The target was a bacterial rhodanese-like domain-containing protein.

Target sequence: MNIQGRIAGFGLLIGLLFWLPGCGQEAKKSGLVVVNVLDKELFDDCHIADSINIPLDELDQKMDKIAQNAEVVFYCSNYQCTGSEYAASKFRAKGFENVSVYEGGMAEWYQAGLPIKGDHLKAYLSKPSQKFEEEEPSSIPIITMEQLAKKMTLLR

Starting nanobody, numbered sequentially along the chain: QVQLVESGGGLVQAGGSLRLSCAASGNLYSAKAMGWYRQTPGSQRELVATISVGRRKFAGNTNYVDSVKGRFTISGDNAKNTVYLQMSSLKPEDTAVYYCNLLGNNYYTGDDYNYWGQGTQVTVSS

Predicted starting complex, target first:
Amino acid sequence: MNIQGRIAGFGLLIGLLFWLPGCGQEAKKSGLVVVNVLDKELFDDCHIADSINIPLDELDQKMDKIAQNAEVVFYCSNYQCTGSEYAASKFRAKGFENVSVYEGGMAEWYQAGLPIKGDHLKAYLSKPSQKFEEEEPSSIPIITMEQLAKKMTLLR
Amino acid sequence: QVQLVESGGGLVQAGGSLRLSCAASGNLYSAKAMGWYRQTPGSQRELVATISVGRRKFAGNTNYVDSVKGRFTISGDNAKNTVYLQMSSLKPEDTAVYYCNLLGNNYYTGDDYNYWGQGTQVTVSS
């Protein structure tokens, strides 16, 4: 691939586009969208790099910011939190066909040393957690940490 | 913010039956288990029965204190977020205030902690 092919996304290579204030309609997010469902305080403290925050009580208000053809991956704090499955189910009910859950959540990602943003001060980040002992499989697709990291181009 | 509301207590003759109900509401996304405890005046709360909570809510793993095994059955209704305690072959020794409990994970701290209902009286007469 030549340099012109890499520069074809000219606005993408210019970081200043991320600083433009939006006074009108923003384009809907598309492609891979990784969504943290925790409260804003927890998101600001620590989140997967390049993920966005939609707290569980704001799903209805903010769902329209994501294109329905997007690949949307939801994550919560750790394996013990089922809020990511709730969010994925709610999106699917509204016509989002490509939704999945990263069950290990923020704590697993943090403990693995993968890229994060924030000061990472909250105690839950260092606590061990384990998958639920499940008697019935989920109808929502599950994505592993390794699969998510690969999709985000953090692993080859 | 979890709320637990018990019902179904009352007066019953020895050998009789009661079914207690506990409806849970609020943020249940980190619930790990629900159960029943009981307490008589002057004593500490005693575990009676627990049922685990999985990704699909009630996972079917149950635990009972020995004194109620074979007489009490804990179960759950995922659609109603409600746990039941079916009590059979009741004895005067079962007389107590019965409390619903929910064990949850606080994802701010990563620690588990308990939520409690207000309790419902069960009185077993001889």
């Amino acid at each position: 691939m030549n340099i012109q092919g890499r520069i074809a996304g000219f606005g993408l290579l210019i970081g200043l586009l991320f600083w433009l204030p939006g006074c009108g309609q923003e384009a809907k997010k598309s492609g891979l969208v990784v969504v943290n469902v925790l409260d804003k305080e927890l998101f600001d403290d620590c989140h997967i790099a390049d993920s966005i925050n939609i707290p569980l009580d704001e799903l209805d208000q903010k769902m329209d910011k994501i294109a329905q053809n997007a690949e949307v991956v939801f994550y919560c704090s750790n394996y013990q939190c089922t809020g990511s499955e709730y969010a994925a189910s709610k999106f699917r009910a509204k016509g989002f066909e490509n939704v999945s859950v990263y069950e290990g959540g923020m704590a697993e990602w943090y403990q693995a040393g993968l890229p994060i943003k924030g000061d990472h001060l909250k105690a839950y980040l260092s606590k061990p957690s384990q998958k639920f002992e499940e008697e019935e499989p989920s109808s929502i697709p599950i994505i592993t940490m390794e699969q998510l990291a690969k999709k985000m181009t953090l692993l080859r | 913010q979890v709320q637990l509301v018990e019902s179904g207590g009352g007066l019953v003759q020895a050998g009789g039956s009661l079914r207690l109900s506990c409806a849970a509401s609020g943020n249940l996304y980190s619930a790990k288990a629900m159960g029943w405890y009981r307490q008589t005046p002057g004593s500490q709360r005693e575990l009676v029965a627990t049922i685990s909570v999985g990704r699909r809510k009630f996972a079917g793993n149950t635990n009972y204190v020995d004194s109620v095994k074979g007489r009490f059955t804990i179960s759950g209704d995922n659609a109603k977020n409600t746990v039941y305690l079916q009590m059979s072959s009741l004895k005067p020794e079962d007389t107590a205030v019965y409390y619903c409990n929910l064990l949850g994970n606080n994802y701010y701290t990563g620690d588990d902690y308990n939520y409690w209902g207000q309790g419902t009286q069960v009185t077993v007469s001889s």

All structures and effects on binding described here were computed, not measured.

## Step 1: R55F and G110A

Binder R55, in CDR2, formed a salt bridge with target E103 and lay against T82 and F132, while G110, in CDR3, only grazed target Y124 and K127. Substituting both was predicted to be damaging. The variant had no reliable placement on the target. Losing the charge pair was a plausible cause, though G110A could also have contributed.

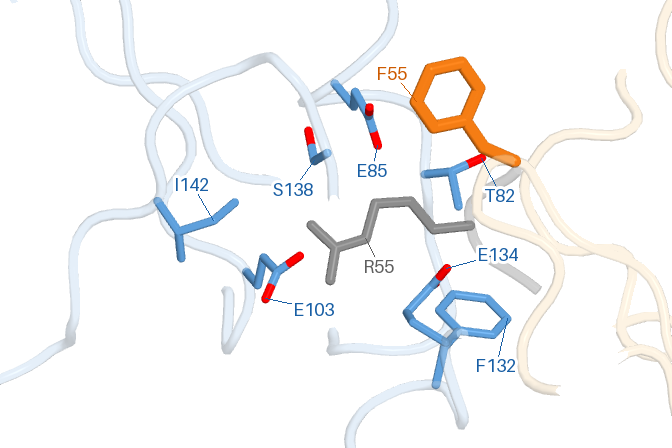
R55F overlaid on the earlier pose near target T82, E103 and F132, with the old side chain gray, the new one orange and target residues blue. The close-ups each come from a single predicted structure, whose polar contacts are dashed; the text counts only contacts that most of the models share.

## Step 2: Y108T and D111E

In CDR3, Y108 hydrogen-bonded to target D39 and rested on L42, and D111 paired with target K127. Predicted affinity fell, and the binding mode became uncertain. Threonine probably lacked tyrosine's reach, while glutamate kept the charge but may have shifted it.

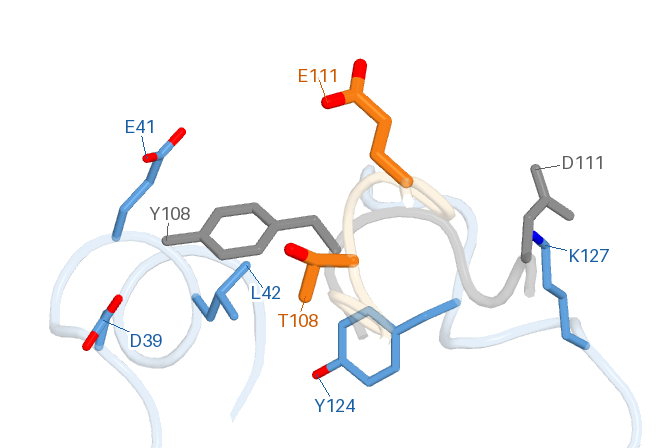
Y108T and D111E with target D39, L42 and K127.

## Step 3: Y29L and D111Q

Y29, in CDR1, contacted target L56, T82, G83 and Y86 and made backbone hydrogen bonds with T82. D111 supplied the salt bridge to target K127. The variant was less likely to bind, by the model, and its pose was unresolved. Either the missing ring or the neutralized charge could have been responsible.

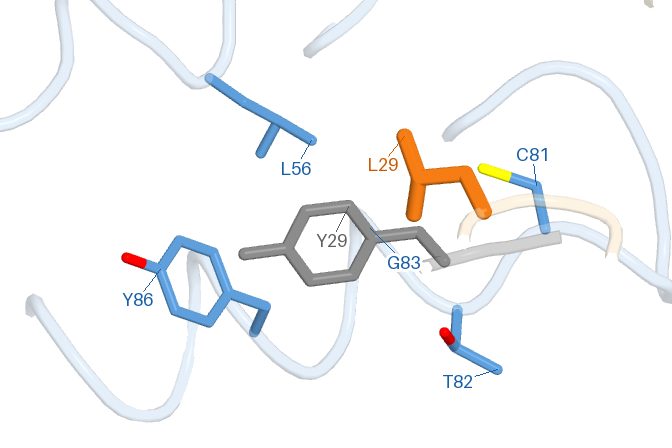
Y29L with target L56, T82, G83 and Y86.

## Step 4: R55S and T109V

R55 reached target E103, T82 and F132, whereas T109, in CDR3, brushed target A123, Y124 and K127. The pair was predicted to weaken binding. No dependable complex emerged. Serine, short and neutral, could not replace a salt bridge, but the effect of T109V was not isolated.

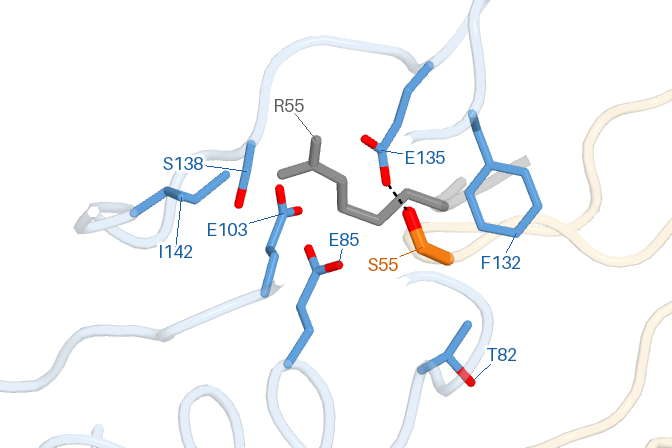
R55S with target T82, E103 and F132.

## Step 5: Y108I

This step changed only the tyrosine spanning target D39 and L42. Isoleucine was predicted to be deleterious, leaving the interface poorly defined. Hydrophobicity alone was evidently insufficient at a site that probably suited a flat ring with a polar tip.

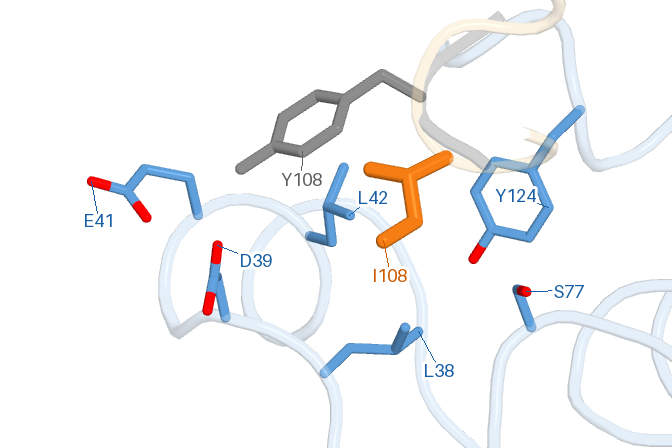
Y108I with target D39, E41 and L42.

## Step 6: R56G and T109D

R56, in CDR2, formed a salt bridge with target E85 and touched E136 and S138. T109 skimmed target A123, Y124 and K127. Together the substitutions lowered predicted affinity, and no convincing pose was found. Glycine may have loosened the loop, or aspartate may have fitted poorly at the interface edge.

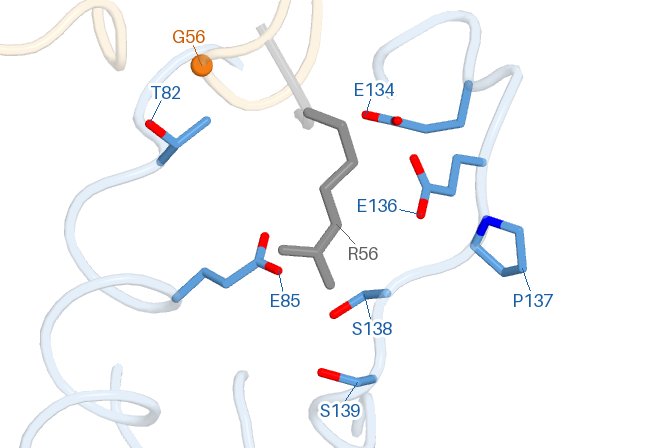
R56G overlaid on the earlier pose near target E85, E136 and S138.

## Step 7: Y29R

The ring of Y29 sat among target L56, T82, G83 and Y86. Arginine there was predicted to be damaging, and the complex could not be modelled with confidence. A flexible, charged chain probably matched this uncharged patch poorly.

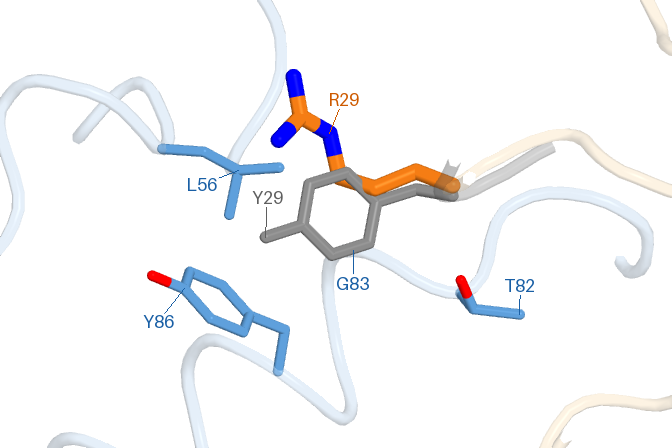
Y29R with target L56, T82, G83 and Y86.

## Step 8: Y107F and G110M

Y107, in CDR3, nestled against target L38, L42 and S77, and G110 lay just within reach of target Y124 and K127. By the model, binding became less likely. The pose was uncertain. Because phenylalanine preserved the ring, crowding from methionine was a reasonable suspect, though the lost hydroxyl could also have mattered.

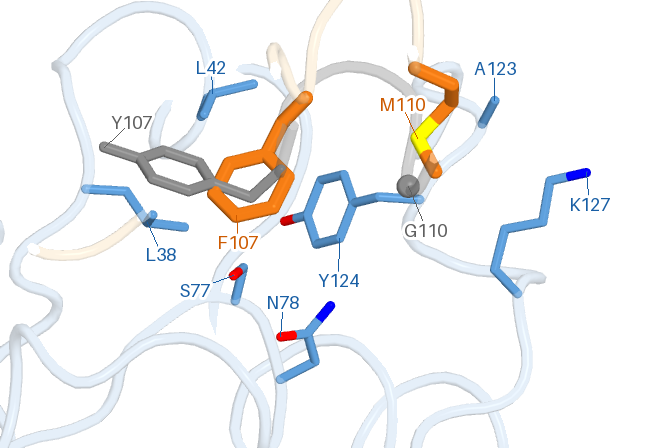
Y107F and G110M with target L38, L42, S77, Y124 and K127.

## Step 9: R55I and Y107I

Isoleucine replaced both the arginine paired with target E103 and the tyrosine covering target L38, L42 and S77. This was predicted to weaken binding, with no settled orientation for the nanobody. The shorter, branched side chains may have fallen short at either site.

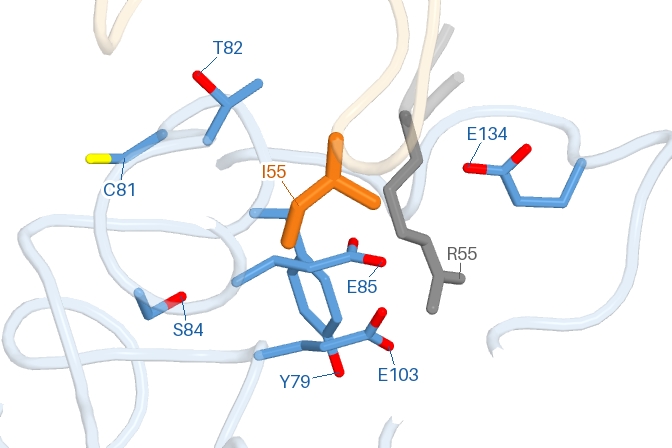
R55I with target T82, E85 and E103.

## Step 10: L28I and N106S

Neither L28, in CDR1, nor N106, in CDR3, touched the target consistently. The substitutions were predicted to be beneficial, and the variant became the incumbent. I28 still made no lasting contact, S106 grazed target Y124, and binder N105 lost its packing against target Q80. These contacts did not explain the gain, which may have come from loop shape.

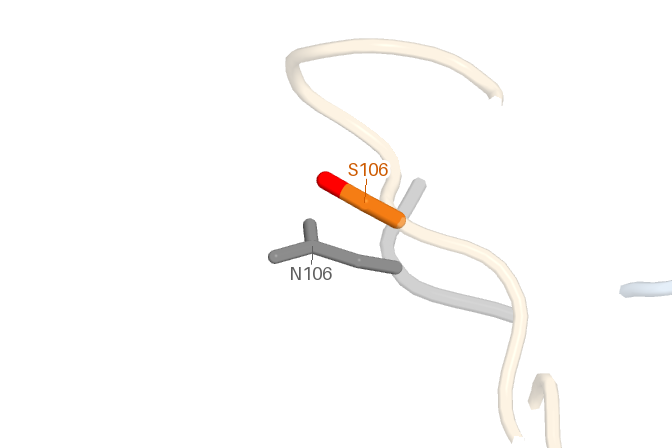
N106S, with no target residue close enough to be drawn.

## Step 11: Y29G

In the new incumbent, Y29 leaned on target L56, G83 and Y86 and kept its backbone bonds to T82. Predicted affinity fell sharply with glycine, and no trustworthy pose remained. Glycine can still make backbone hydrogen bonds, so the ring probably supplied essential packing or held the backbone in place.

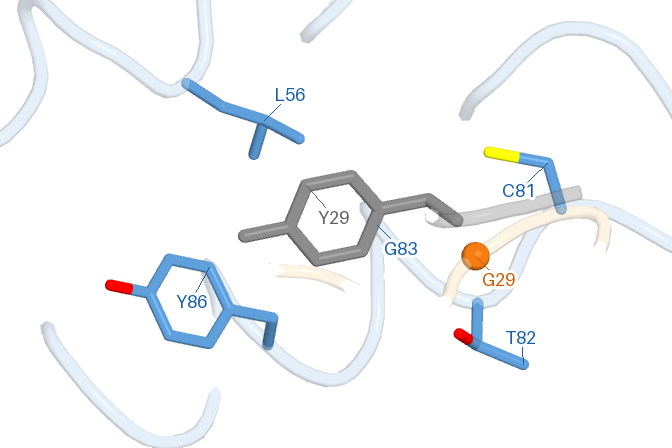
Y29G with target L56, T82, G83 and Y86.

## Step 12: Y29W and Y108K

Y29 occupied the patch around target G83 and Y86. Y108 now hydrogen-bonded to target E41, contacted L42 and K122, and paired backbone to backbone with A123. Replacing both tyrosines was predicted to be highly deleterious. The binding geometry was undetermined. Tryptophan may have been too large, or lysine a poor stand-in for a ring.

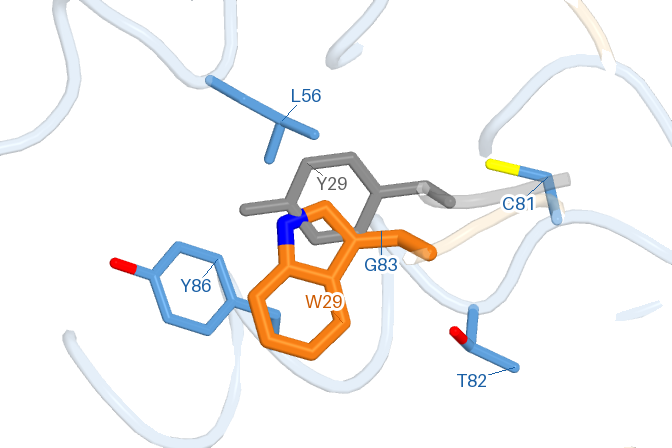
Y29W with target L56, T82, G83 and Y86.

## Step 13: K32Q and R56Y

K32, in CDR1, lightly touched target Q80. R56 formed salt bridges with target E85 and E135, hydrogen-bonded to the E136 backbone, and lay along P137 and S138. The variant was less likely to bind, by the model, and lacked a clear pose. Tyrosine may have been too bulky here, but the effect of K32Q could not be separated out.

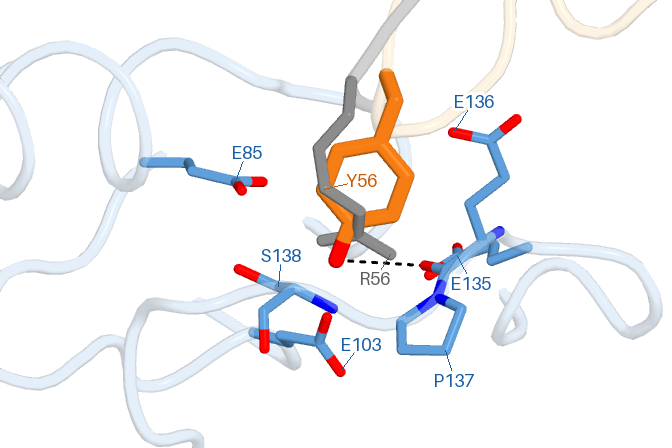
R56Y with target E85, E135, E136, P137 and S138.

## Step 14: G110R

G110 made only glancing contact with target Y124 and K127. Arginine was predicted to be damaging, and the nanobody's placement became unreliable. As alanine and methionine had also appeared in losing variants, the loop may have needed glycine's small size or backbone freedom. Repulsion from target K127 could have added to the cost.

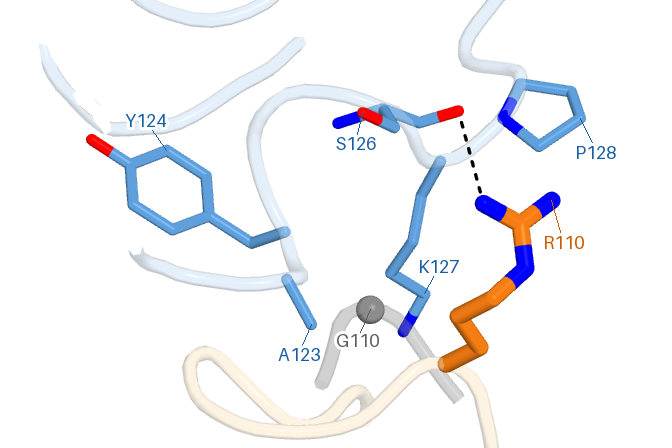
G110R with target A123, Y124 and K127.

## Step 15: R56V and Y107W

R56 engaged target E85 and the stretch from E135 to S138, while Y107 contacted target L38, L42, S77 and C81. Predicted affinity rose substantially, making this variant the incumbent.

W107 kept those neighbors and added target L56 and C76, suggesting that the larger ring filled a hydrophobic pocket more completely. V56 merely brushed target P137, so the arginine's salt bridges were dispensable in this combination. Binder R55 left target Y79 and T82 and settled against S138 and I142, binder K57 lost target E136, and binder Y108 gained a backbone hydrogen bond with target Y124. Neither substitution was tested alone, so the credit was shared.

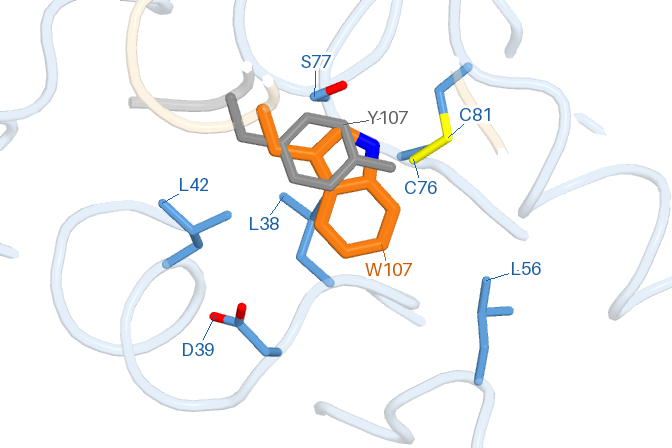
Y107W with target L38, L42, L56, C76, S77 and C81.

## Step 16: G54M

G54, in CDR2, sat at the fringe of target T82, F132 and E136. Methionine was predicted to be neutral, and the incumbent was retained. M54 grazed target E133 and E135. Binder R55 gained target T82 and a salt bridge with E85 but lost F132 and I142, and binder K32 lost target Q80. The gains and losses may have cancelled out.

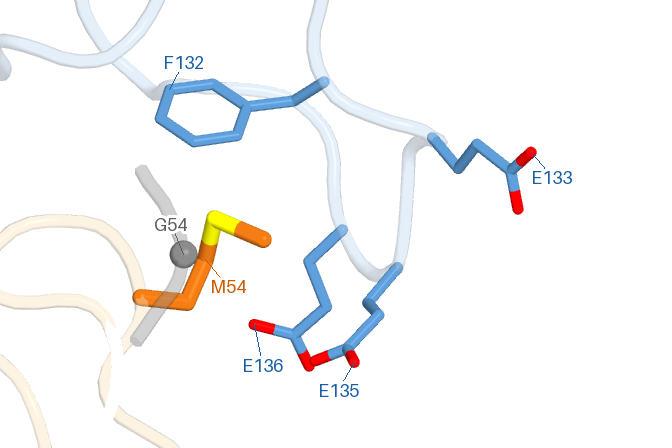
G54M with target F132, E133, E135 and E136.

## Step 17: S52D

S52, in CDR2, had no persistent contact with the target. Aspartate was predicted to strengthen binding and was carried forward. D52 made no stable target contact either, so the interface offered no explanation. An indirect effect on CDR2 conformation was possible.

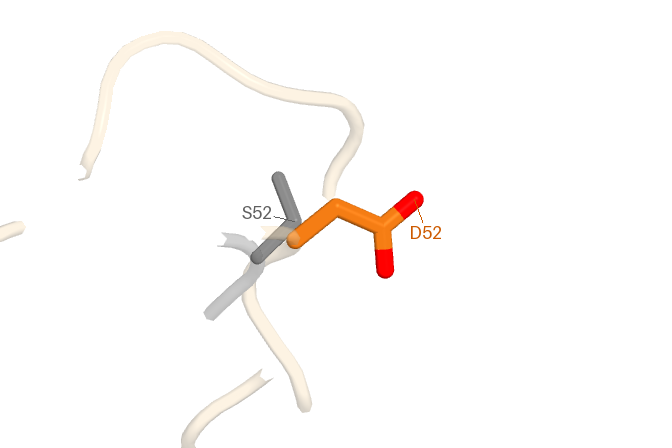
S52D, with no target residue near enough to be shown.

## Step 18: Y108R

Y108 hydrogen-bonded to target D39, rested against L42 and K122, and paired with the backbone of A123 and Y124. Arginine was predicted to be severely damaging, and no credible pose was obtained. Although it could in principle have paired with D39, the result, like the earlier ones at this position, suggested a need for tyrosine's shape as well as its hydrogen bond.

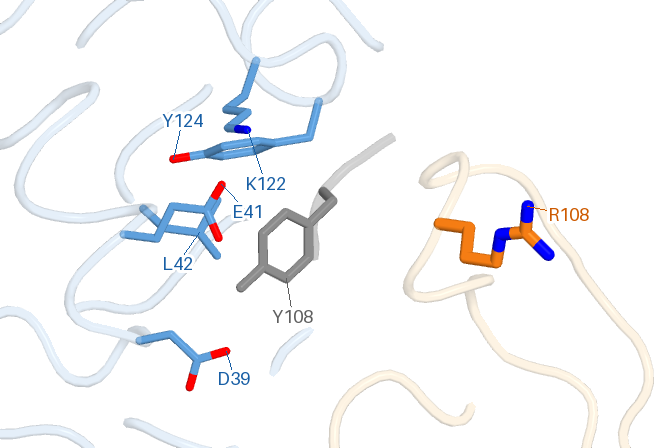
Y108R overlaid on the earlier pose near target D39, L42, K122 and Y124.

## The final design and what the target favored

The best design came from step 17 and carried L28I, S52D, R56V, N106S and Y107W. Its interface was confidently modelled, and its predicted binding was far stronger than that of the start.

Final sequence: QVQLVESGGGLVQAGGSLRLSCAASGNIYSAKAMGWYRQTPGSQRELVATIDVGRVKFAGNTNYVDSVKGRFTISGDNAKNTVYLQMSSLKPEDTAVYYCNLLGNSWYTGDDYNYWGQGTQVTVSS

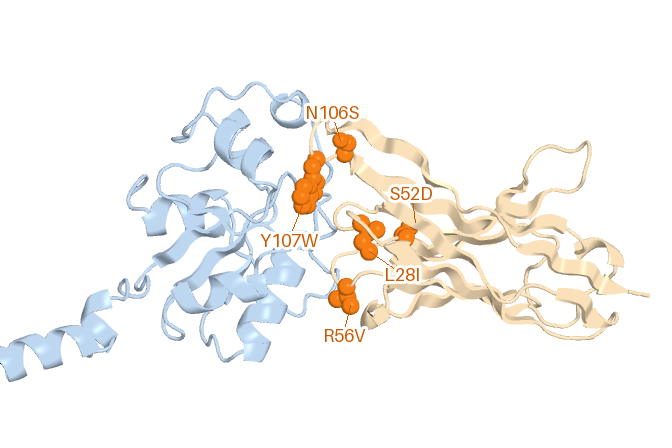
The final complex, with the target pale blue, the binder pale orange and side chains differing from the start as orange spheres.

The predictions favored aromatic anchors on the binder: Y29 against target L56, G83 and Y86, with backbone bonds to T82; W107 among target L38, L42, L56, C76 and C81; and Y108 bridging target D39 and L42 while pairing with the A123 and Y124 backbone. Tryptophan's advantage at 107 was seen only alongside valine at 56.

Around these, the model favored binder R55 opposite target E103 and along the loop from F132 to I142, and binder D111 opposite target K127, although both were only ever replaced in double substitutions. Binder N105 hydrogen-bonded to target N78, binder K32 and N105 contacted target Q80, and the backbone of binder T109 bonded to target K127.

The predictions argued against replacing Y29 or Y108, even with arginine near an acidic partner, against enlarging G110 and, less firmly, against removing the charge at 55 or altering D111. Position 54 tolerated methionine, and the favored I28, D52 and S106 showed that residues with little or no target contact were also worth varying.